# Substitutions in a minibinder against a Bacteroidota transcriptional regulator

The surface that this binder covered on its target, a transcriptional regulator from Bacteroidota, was mostly helical. Leucine, methionine and valine side chains formed nonpolar patches, with charged residues and short loops alongside. The binder was a helical protein of 91 residues.

Target sequence: MKVLIEGLSDTFDNRVRLGIMSMLMVNDWVEFTSFKSMLDLTDGRLASHLKVLEGESYIEVQKQFIGRKPNTSYRATPQGRKAFNDHLDALEKLLKLRSPNGNQSGENKEPKT

Starting binder: QKLSRREAARRANAAAFVLWRRYRRQRRQQQQGQQQQQLEEEYANELERVLFNVMGTEEDRELLNEIRNILDPEDLPFQYAAFMARRAAEQ

Predicted structure:
């Protein structure tokens, strides 16, 4: 059971949706096929996660044809960028609470044998 | 040639997922005698190098160590990529 604090997002408490948004944060438009190959997903799994993000208005979609082939691309919205950053800020606060003096192993817990 | 901060972040983000796919393949093949603990450590170290090529602050190192201590190896590159992407956007 993970520890939740104010600001954590259920939408981004999913490694695939984190990965999708991280790619969109550093790129402009990203094609469906790029996500699929980079994240090693089936069409159905990827489409389901993208639909969740689109339903939250965190991403926008552009559908077009390049020649006779369909081309679907996605871009993060300002709302999605903010929600992503807020989630990571909350997670960073949680991580700092677990390690109040930095990452110090060996504070007064017994070593494992 | 010096890369823009955004381009460096793009490359580091992609590298994290490439490393993740390689780790998954190697884990499926670990019956070749490599211990899983050694594989996880090598993988986590390489992810750390990717992060420091882009960011390189002591705060980032502390965050990385906390992430390595609490997440399953399958989650690491997604979380690393996310934090790298946030840091690039802060500029």
């Amino acid at each position: 059971m993970k520890v939740l604090i104010e600001g954590l997002s259920d939408t981004f408490d999913n490694r695939v949706r984190l990965g999708i948004m991280s790619m969109l944060m550093v790129n402009d438009w990203v094609e469906f096929t790029s996500f699929k190959s980079m994240l090693d997903l089936t069409d159905g799994r990827l489409a389901s996660h993208l639909k969740v993000l689109e339903g939250e208005s965190y991403i926008e979609v552009q559908k077009q044809f390049i020649g006779r082939k369909p081309n679907t691309s996605y871009r993060a919205t300002p709302q999605g960028r903010k929600a992503f950053n807020d989630h990571l800020d909350a997670l960073e606060k949680l991580l700092k609470l677990r390690s109040p003096n930095g990452n110090q192993s060996g504070e007064n817990k017994e070593p494992k044998t | 040639q010096k890369l823009s901060r955004r381009e460096a972040a793009r490359r580091a983000n992609a590298a994290a997922f490439v490393l993740w796919r390689r780790y998954r393949r190697q884990r499926r093949q670990q019956q070749q005698g490599q211990q899983q603990q050694q594989l996880e450590e090598e993988y986590a170290n390489e992810l750390e190098r990717v992060l420091f090529n882009v960011m390189g602050t002591e705060e980032d190192r502390e965050l990385l160590n906390e992430i390595r201590n609490i997440l399953d190896p399958e989650d690491l590159p997604f979380q690393y990529a996310a934090f790298m992407a946030r840091r690039a956007a802060e500029q």

All structures and binding outcomes here were computed, not measured. Each step made substitutions in the best design so far, called the reference, and was compared with it.

## Step 1: His24 and Met78

What histidine in place of Arg24 and methionine in place of Phe78 did to predicted binding was weaken it greatly. Arg24 had formed a salt bridge with target Asp40, and Phe78 had rested against target Arg15. The variant could not be placed reliably, and neither substitution could be blamed alone.

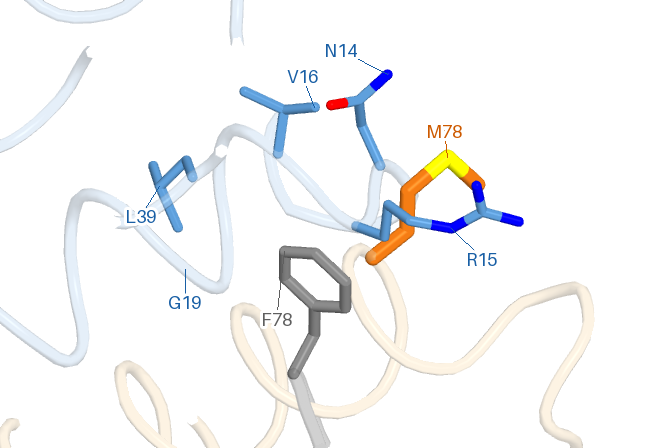
Methionine in place of Phe78, overlaid on the earlier pose, with the old side chain gray, the new orange, and target residues including Arg15 blue. Dashes in these pictures mark polar contacts in a single prediction; the text goes by what most predictions agree on, which may be fewer bonds.

## Step 2: Glu79

The computed verdict was that glutamate in place of Gln79 weakened binding severely. Gln79 had lain against target Leu91. No dependable pose emerged, but burying a charge beside leucine was plausibly costly.

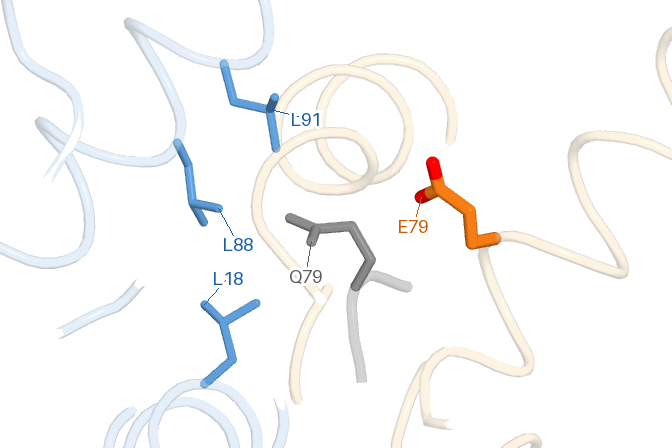
Glutamate in place of Gln79, overlaid near target Leu18, Leu88 and Leu91.

## Step 3: Gln10, Tyr20 and Asn89

As modelled, glutamine in place of Arg10, tyrosine in place of Trp20 and asparagine in place of Ala89 strengthened binding. Position 10 traded a hydrogen bond with target Asn27 for one with the backbone of target Val26. Asn89 bonded to the backbone of target Met25, which alanine had only grazed. Tyr20 largely gave up tryptophan's packing against target Leu39 and Asp40.

The backbone bonds may have outweighed that loss. All three substitutions entered the reference.

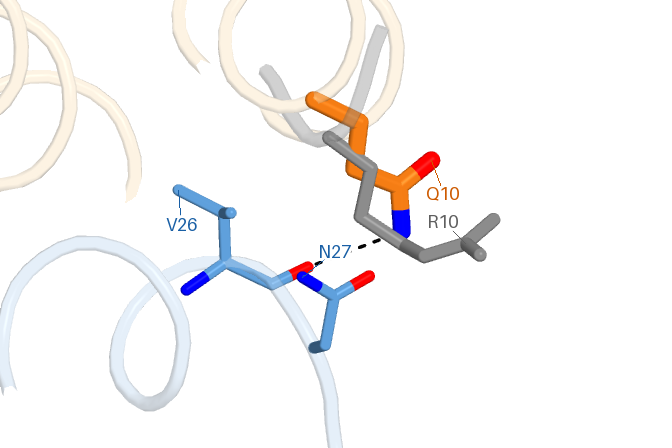
Glutamine in place of Arg10, with target Val26 and Asn27.

## Step 4: Ile13

The variant with isoleucine in place of Asn13 was a far stronger predicted binder and became the reference. Asparagine had hydrogen-bonded to target Ser22 and touched target Met23 and Val26; isoleucine kept only Val26. Elsewhere, binder Glu59 gained a salt bridge with target Lys96.

Polar groups must shed water to enter an interface, so a nonpolar side chain may have suited this patch better despite the lost hydrogen bonds.

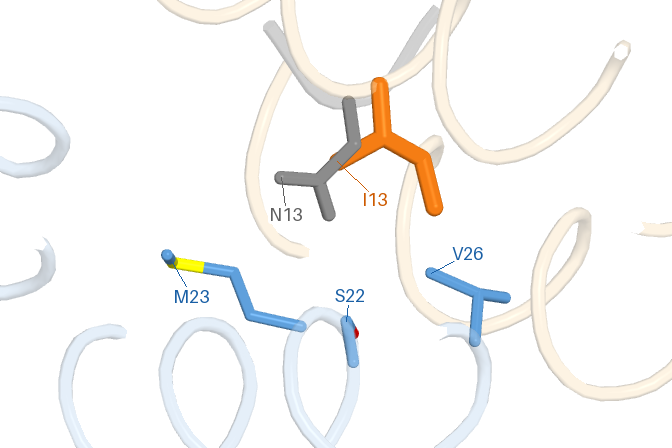
Isoleucine in place of Asn13, with target Ser22, Met23 and Val26.

## Step 5: Gln74 and Met88

The predicted effect of glutamine in place of Glu74 and methionine in place of Ala88 was to weaken binding. Methionine reached target Val26 better than alanine had, but Gln74 lost glutamate's salt bridge with target Arg15. The charge pair probably mattered more than the added packing.

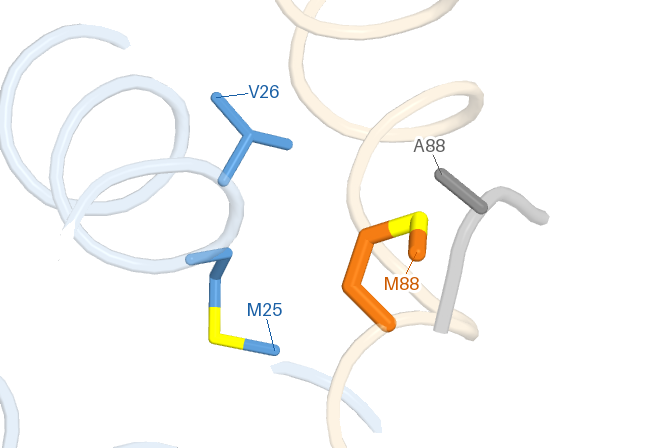
Methionine in place of Ala88 near target Met25 and Val26, with the old binder overlaid.

## Step 6: Leu13 and Thr88

The prediction was that leucine in place of Ile13 and threonine in place of Ala88 weakened binding sharply. Ile13 had packed against target Val26, which Ala88 only brushed. Side-chain shape may have mattered there, but without a trustworthy pose the cause stayed open.

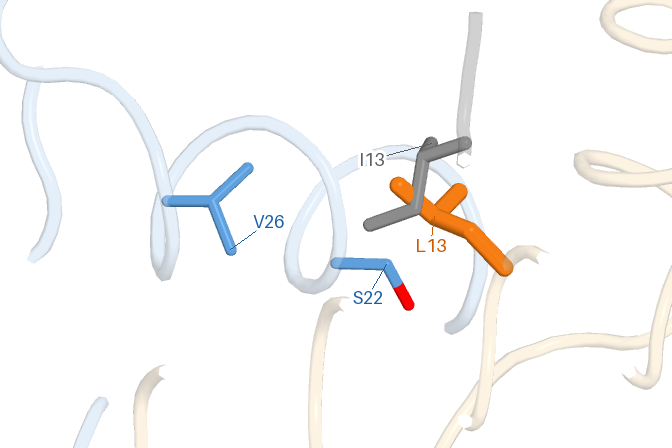
Leucine in place of Ile13, overlaid near target Ser22 and Val26.

## Step 7: Tyr24

By computation, tyrosine in place of Arg24 in the binder greatly weakened binding. Arginine had paired with target Asp40, despite lying near the positive target Arg15. The variant's placement was uncertain, but neutral tyrosine could not supply that salt bridge, a likely reason for the decline.

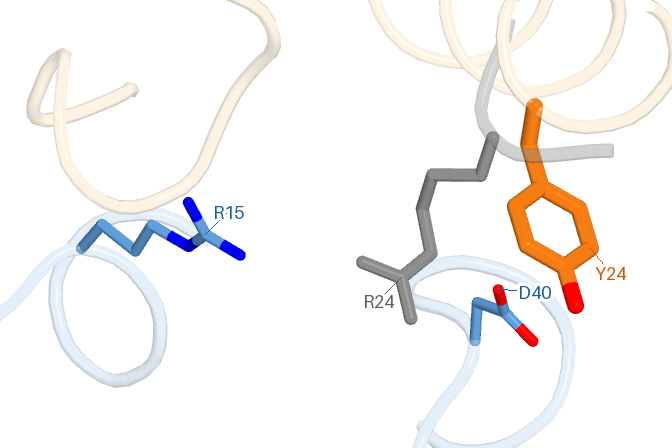
Tyrosine in place of Arg24, overlaid near target Arg15 and Asp40.

## Step 8: Tyr21 and Val82

With tyrosine in place of Arg21 and valine in place of Ala82, the design was a far weaker predicted binder. Arg21 had hydrogen-bonded to the backbone of target Met38, while Ala82 had nestled against target Phe84 and Leu88. A lost bond or crowding could have been responsible, though no reliable structure showed either.

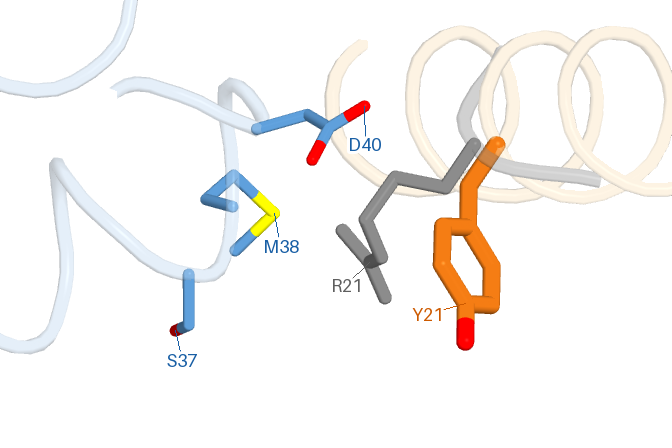
Tyrosine in place of Arg21, overlaid near target Ser37, Met38 and Asp40.

## Step 9: Asn70 and Phe71

What asparagine in place of Ile70 and phenylalanine in place of Leu71 did to modelled binding was strengthen it. Where isoleucine had leaned on target Arg98, Asn70 hydrogen-bonded to it and touched target Leu95. In the adjoining binder loop, Phe71 reached target Leu91, whereas leucine had made no lasting contact.

The larger ring may have covered nonpolar surface that leucine missed. Both substitutions were carried forward.

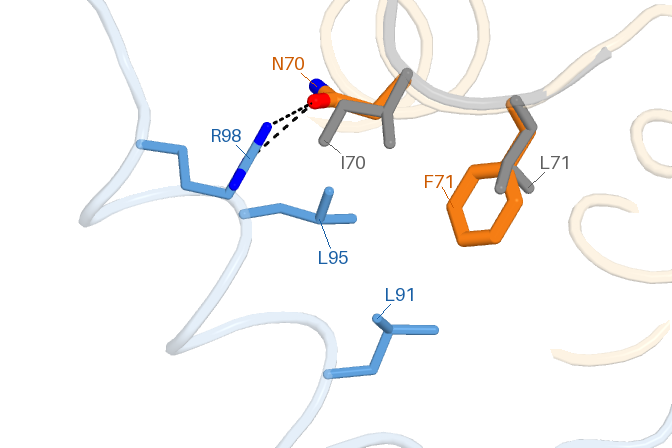
Asparagine and phenylalanine in place of Ile70 and Leu71, with target Leu91, Leu95 and Arg98.

## Step 10: Met78

The calculation indicated that methionine in place of Phe78, now alone, weakened binding drastically. The ring had covered target Arg15, Val16 and Gly19. No convincing pose was found, but a flexible chain may have filled the space over glycine less well than a broad, rigid ring.

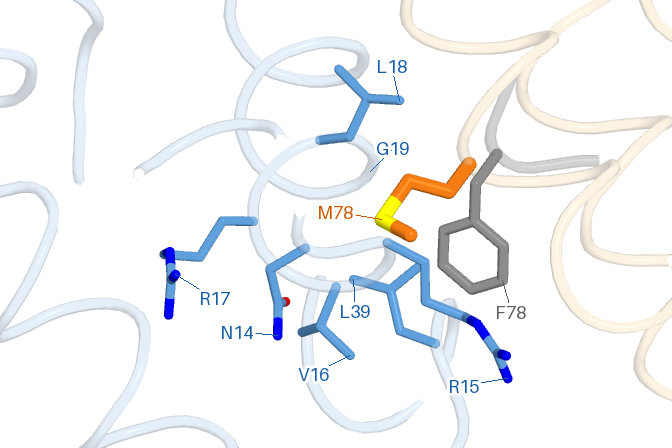
Methionine in place of Phe78, overlaid near target Arg15, Val16 and Gly19.

## Step 11: Ile14, Ile70 and Ala89

In the model, isoleucine in place of Ala14, isoleucine in place of Asn70 and alanine in place of Asn89 weakened binding. Position 14 still touched target Met38, but the hydrogen bonds to target Arg98 and the target Met25 backbone disappeared. This suggested that the asparagines were useful, without isolating either.

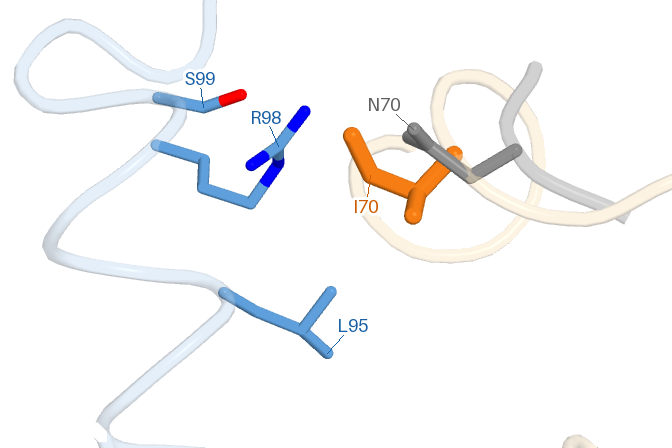
Isoleucine in place of Asn70, with target Leu95, Arg98 and Ser99.

## Step 12: Gln62, Leu66 and Pro72

The variant with glutamine in place of Glu62, leucine in place of Glu66 and proline in place of Asp72 was about equal to the reference in predicted binding. Positions 62 and 72 had no persistent target contact before or after. Position 66 shifted from target Ser99 to Leu95 and Lys96 without evident benefit, and the reference stood.

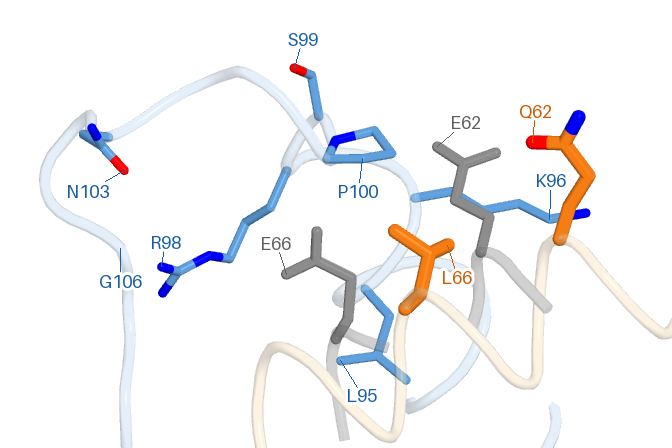
Leucine in place of Glu66 and glutamine in place of Glu62, with target Leu95, Lys96 and Ser99.

## Step 13: Leu66 and Asn75

What leucine in place of Glu66 and asparagine in place of Asp75 did to computed binding was reduce it steeply. Position 66 lost target Ser99, and position 75 lost its salt bridge with target Arg15. Since Leu66 had been tolerated in the previous step, the missing charge at 75 was the likelier cause.

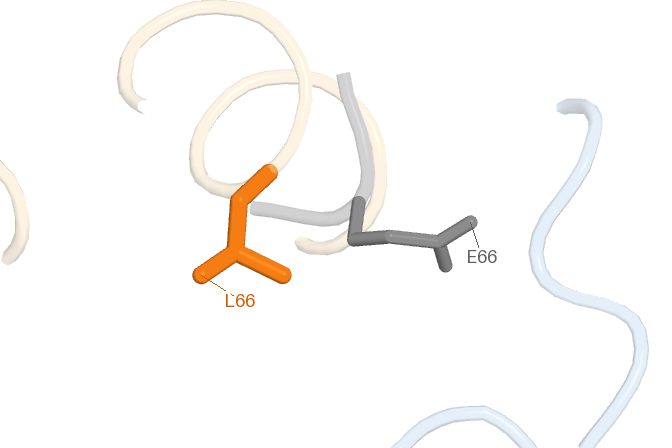
Leucine in place of Glu66, with the old binder overlaid and no target residue near enough to draw.

## Step 14: Asn86

The estimate was that asparagine in place of Arg86 weakened binding. Arginine had formed salt bridges with target Asp89 and Glu92. The shorter, neutral asparagine still touched target Leu88 but offered Asp89 only a hydrogen bond. A new bridge from binder Arg87 to target Glu92 apparently did not compensate.

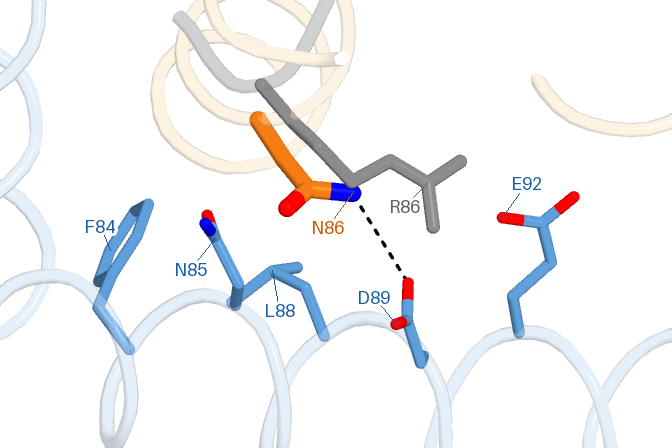
Asparagine in place of Arg86, with target Leu88, Asp89 and Glu92.

## Step 15: Ile16, Glu29 and Gln62

As computed, isoleucine in place of Ala16, glutamate in place of Gln29 and glutamine in place of Glu62 left binding about as it was. None of the old residues had steadily engaged the target, and of the new ones only Gln62 grazed it, at Asn101. The substitutions were not kept.

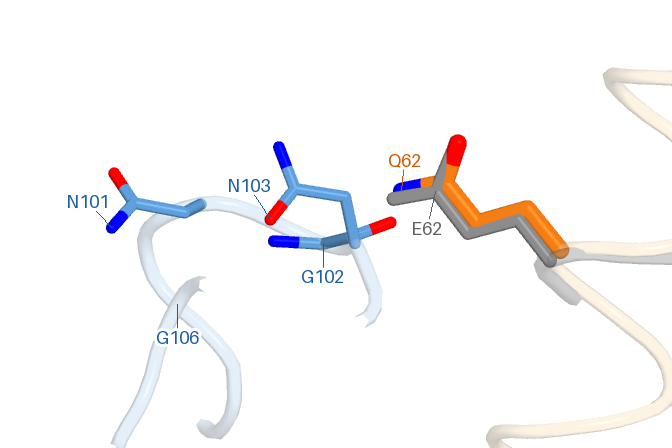
Glutamine in place of Glu62, with target Asn101, Gly102 and Asn103.

## Step 16: Phe21 and Leu82

The design with phenylalanine in place of Arg21 and leucine in place of Ala82 was a much weaker modelled binder. Leu82 retained alanine's contacts. Phe21 lay against target Leu39 and Asp40 but lost the bond to the target Met38 backbone, and binder Arg24 lost its bridge to Asp40. That pointed toward position 21, although strain at 82 remained possible.

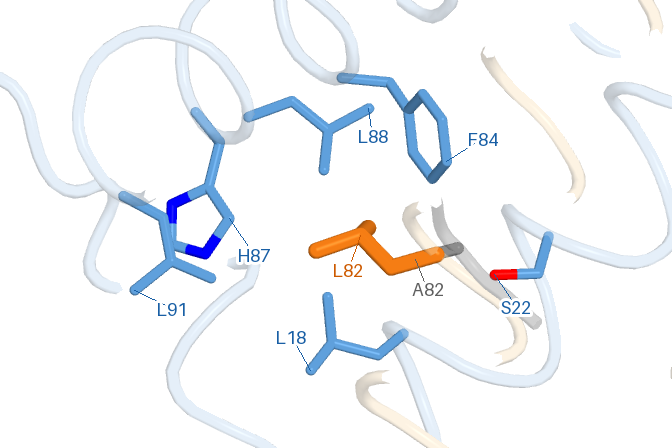
Leucine in place of Ala82, with target Leu18, Ser22, Phe84 and Leu88.

## Step 17: Ile6 and Trp17

The expected effect of isoleucine in place of Arg6 and tryptophan in place of Phe17 was weaker binding. Tryptophan kept target Met38 and Leu39 and added Gly19 and Met23. Isoleucine, however, lost arginine's hydrogen bonds to the target backbone at Val26 and Asn27. Either that loss dominated or the larger ring fitted less comfortably.

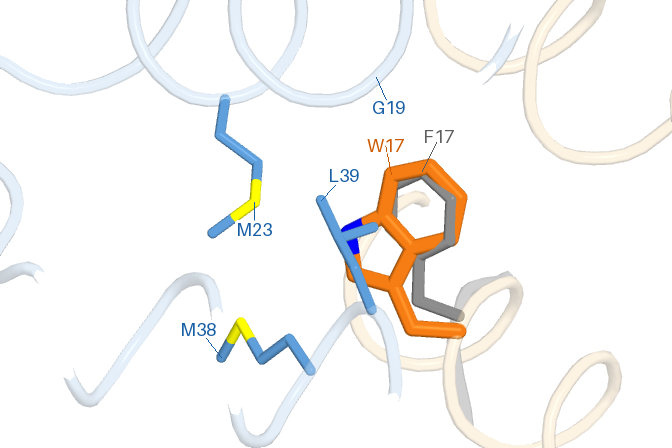
Tryptophan in place of Phe17, with target Gly19, Met23, Met38 and Leu39.

## Step 18: Leu66 and Ala83

The forecast was that leucine in place of Glu66 and alanine in place of Phe83 weakened binding. Leu66 again moved to target Leu95 and Lys96, and binder Asn70 lost its bond to target Arg98. Alanine could not reach target Leu88, Leu91 and Glu92 as the ring had, which was probably the larger cost.

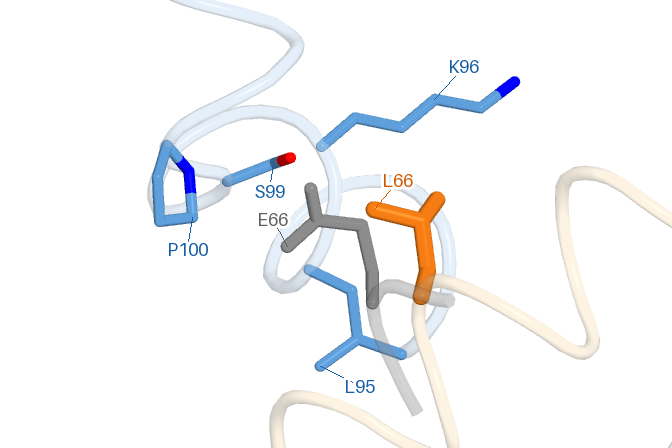
Leucine in place of Glu66, with target Leu95, Lys96, Ser99 and Pro100.

## The resulting design

The best design was the reference set in step 9, predicted to bind far better than the start. It carried Gln10, Ile13, Tyr20, Asn70, Phe71 and Asn89.

Final binder: QKLSRREAAQRAIAAAFVLYRRYRRQRRQQQQGQQQQQLEEEYANELERVLFNVMGTEEDRELLNEIRNNFDPEDLPFQYAAFMARRANEQ

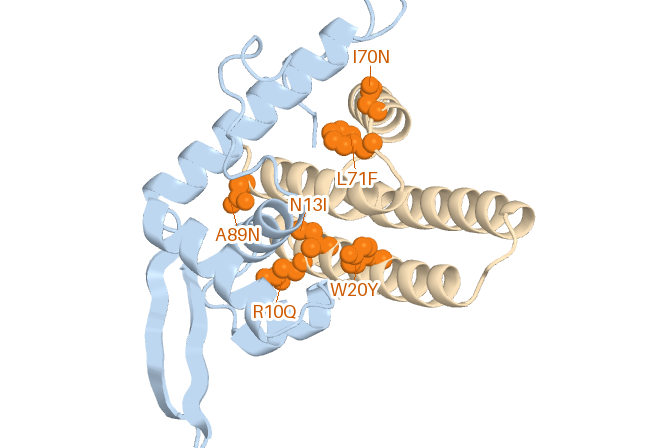
The final complex, with the target pale blue, the binder pale orange and the substituted side chains as orange spheres.

## What this target wanted

The predictions favored nonpolar packing of the appropriate shape: isoleucine at binder position 13 against target Val26, and phenylalanine at 78 over target Arg15, Val16 and Gly19. Combined substitutions gave less direct support to phenylalanine at 71 and 83, near target Leu91.

Around that packing they favored complementary charges: arginine at 24 for target Asp40, arginine at 86 for target Asp89 and Glu92, and probably acids at 74 and 75 for target Arg15. Hydrogen bonds from binder Arg6, Gln10, Arg21 and Asn89 to the target backbone, and from Asn70 to target Arg98, accompanied the better designs.

The predictions disfavored neutralizing those charges, placing an acid at 79, and combining an aromatic residue at 21 with added bulk at 82. Substitutions away from the interface made little difference.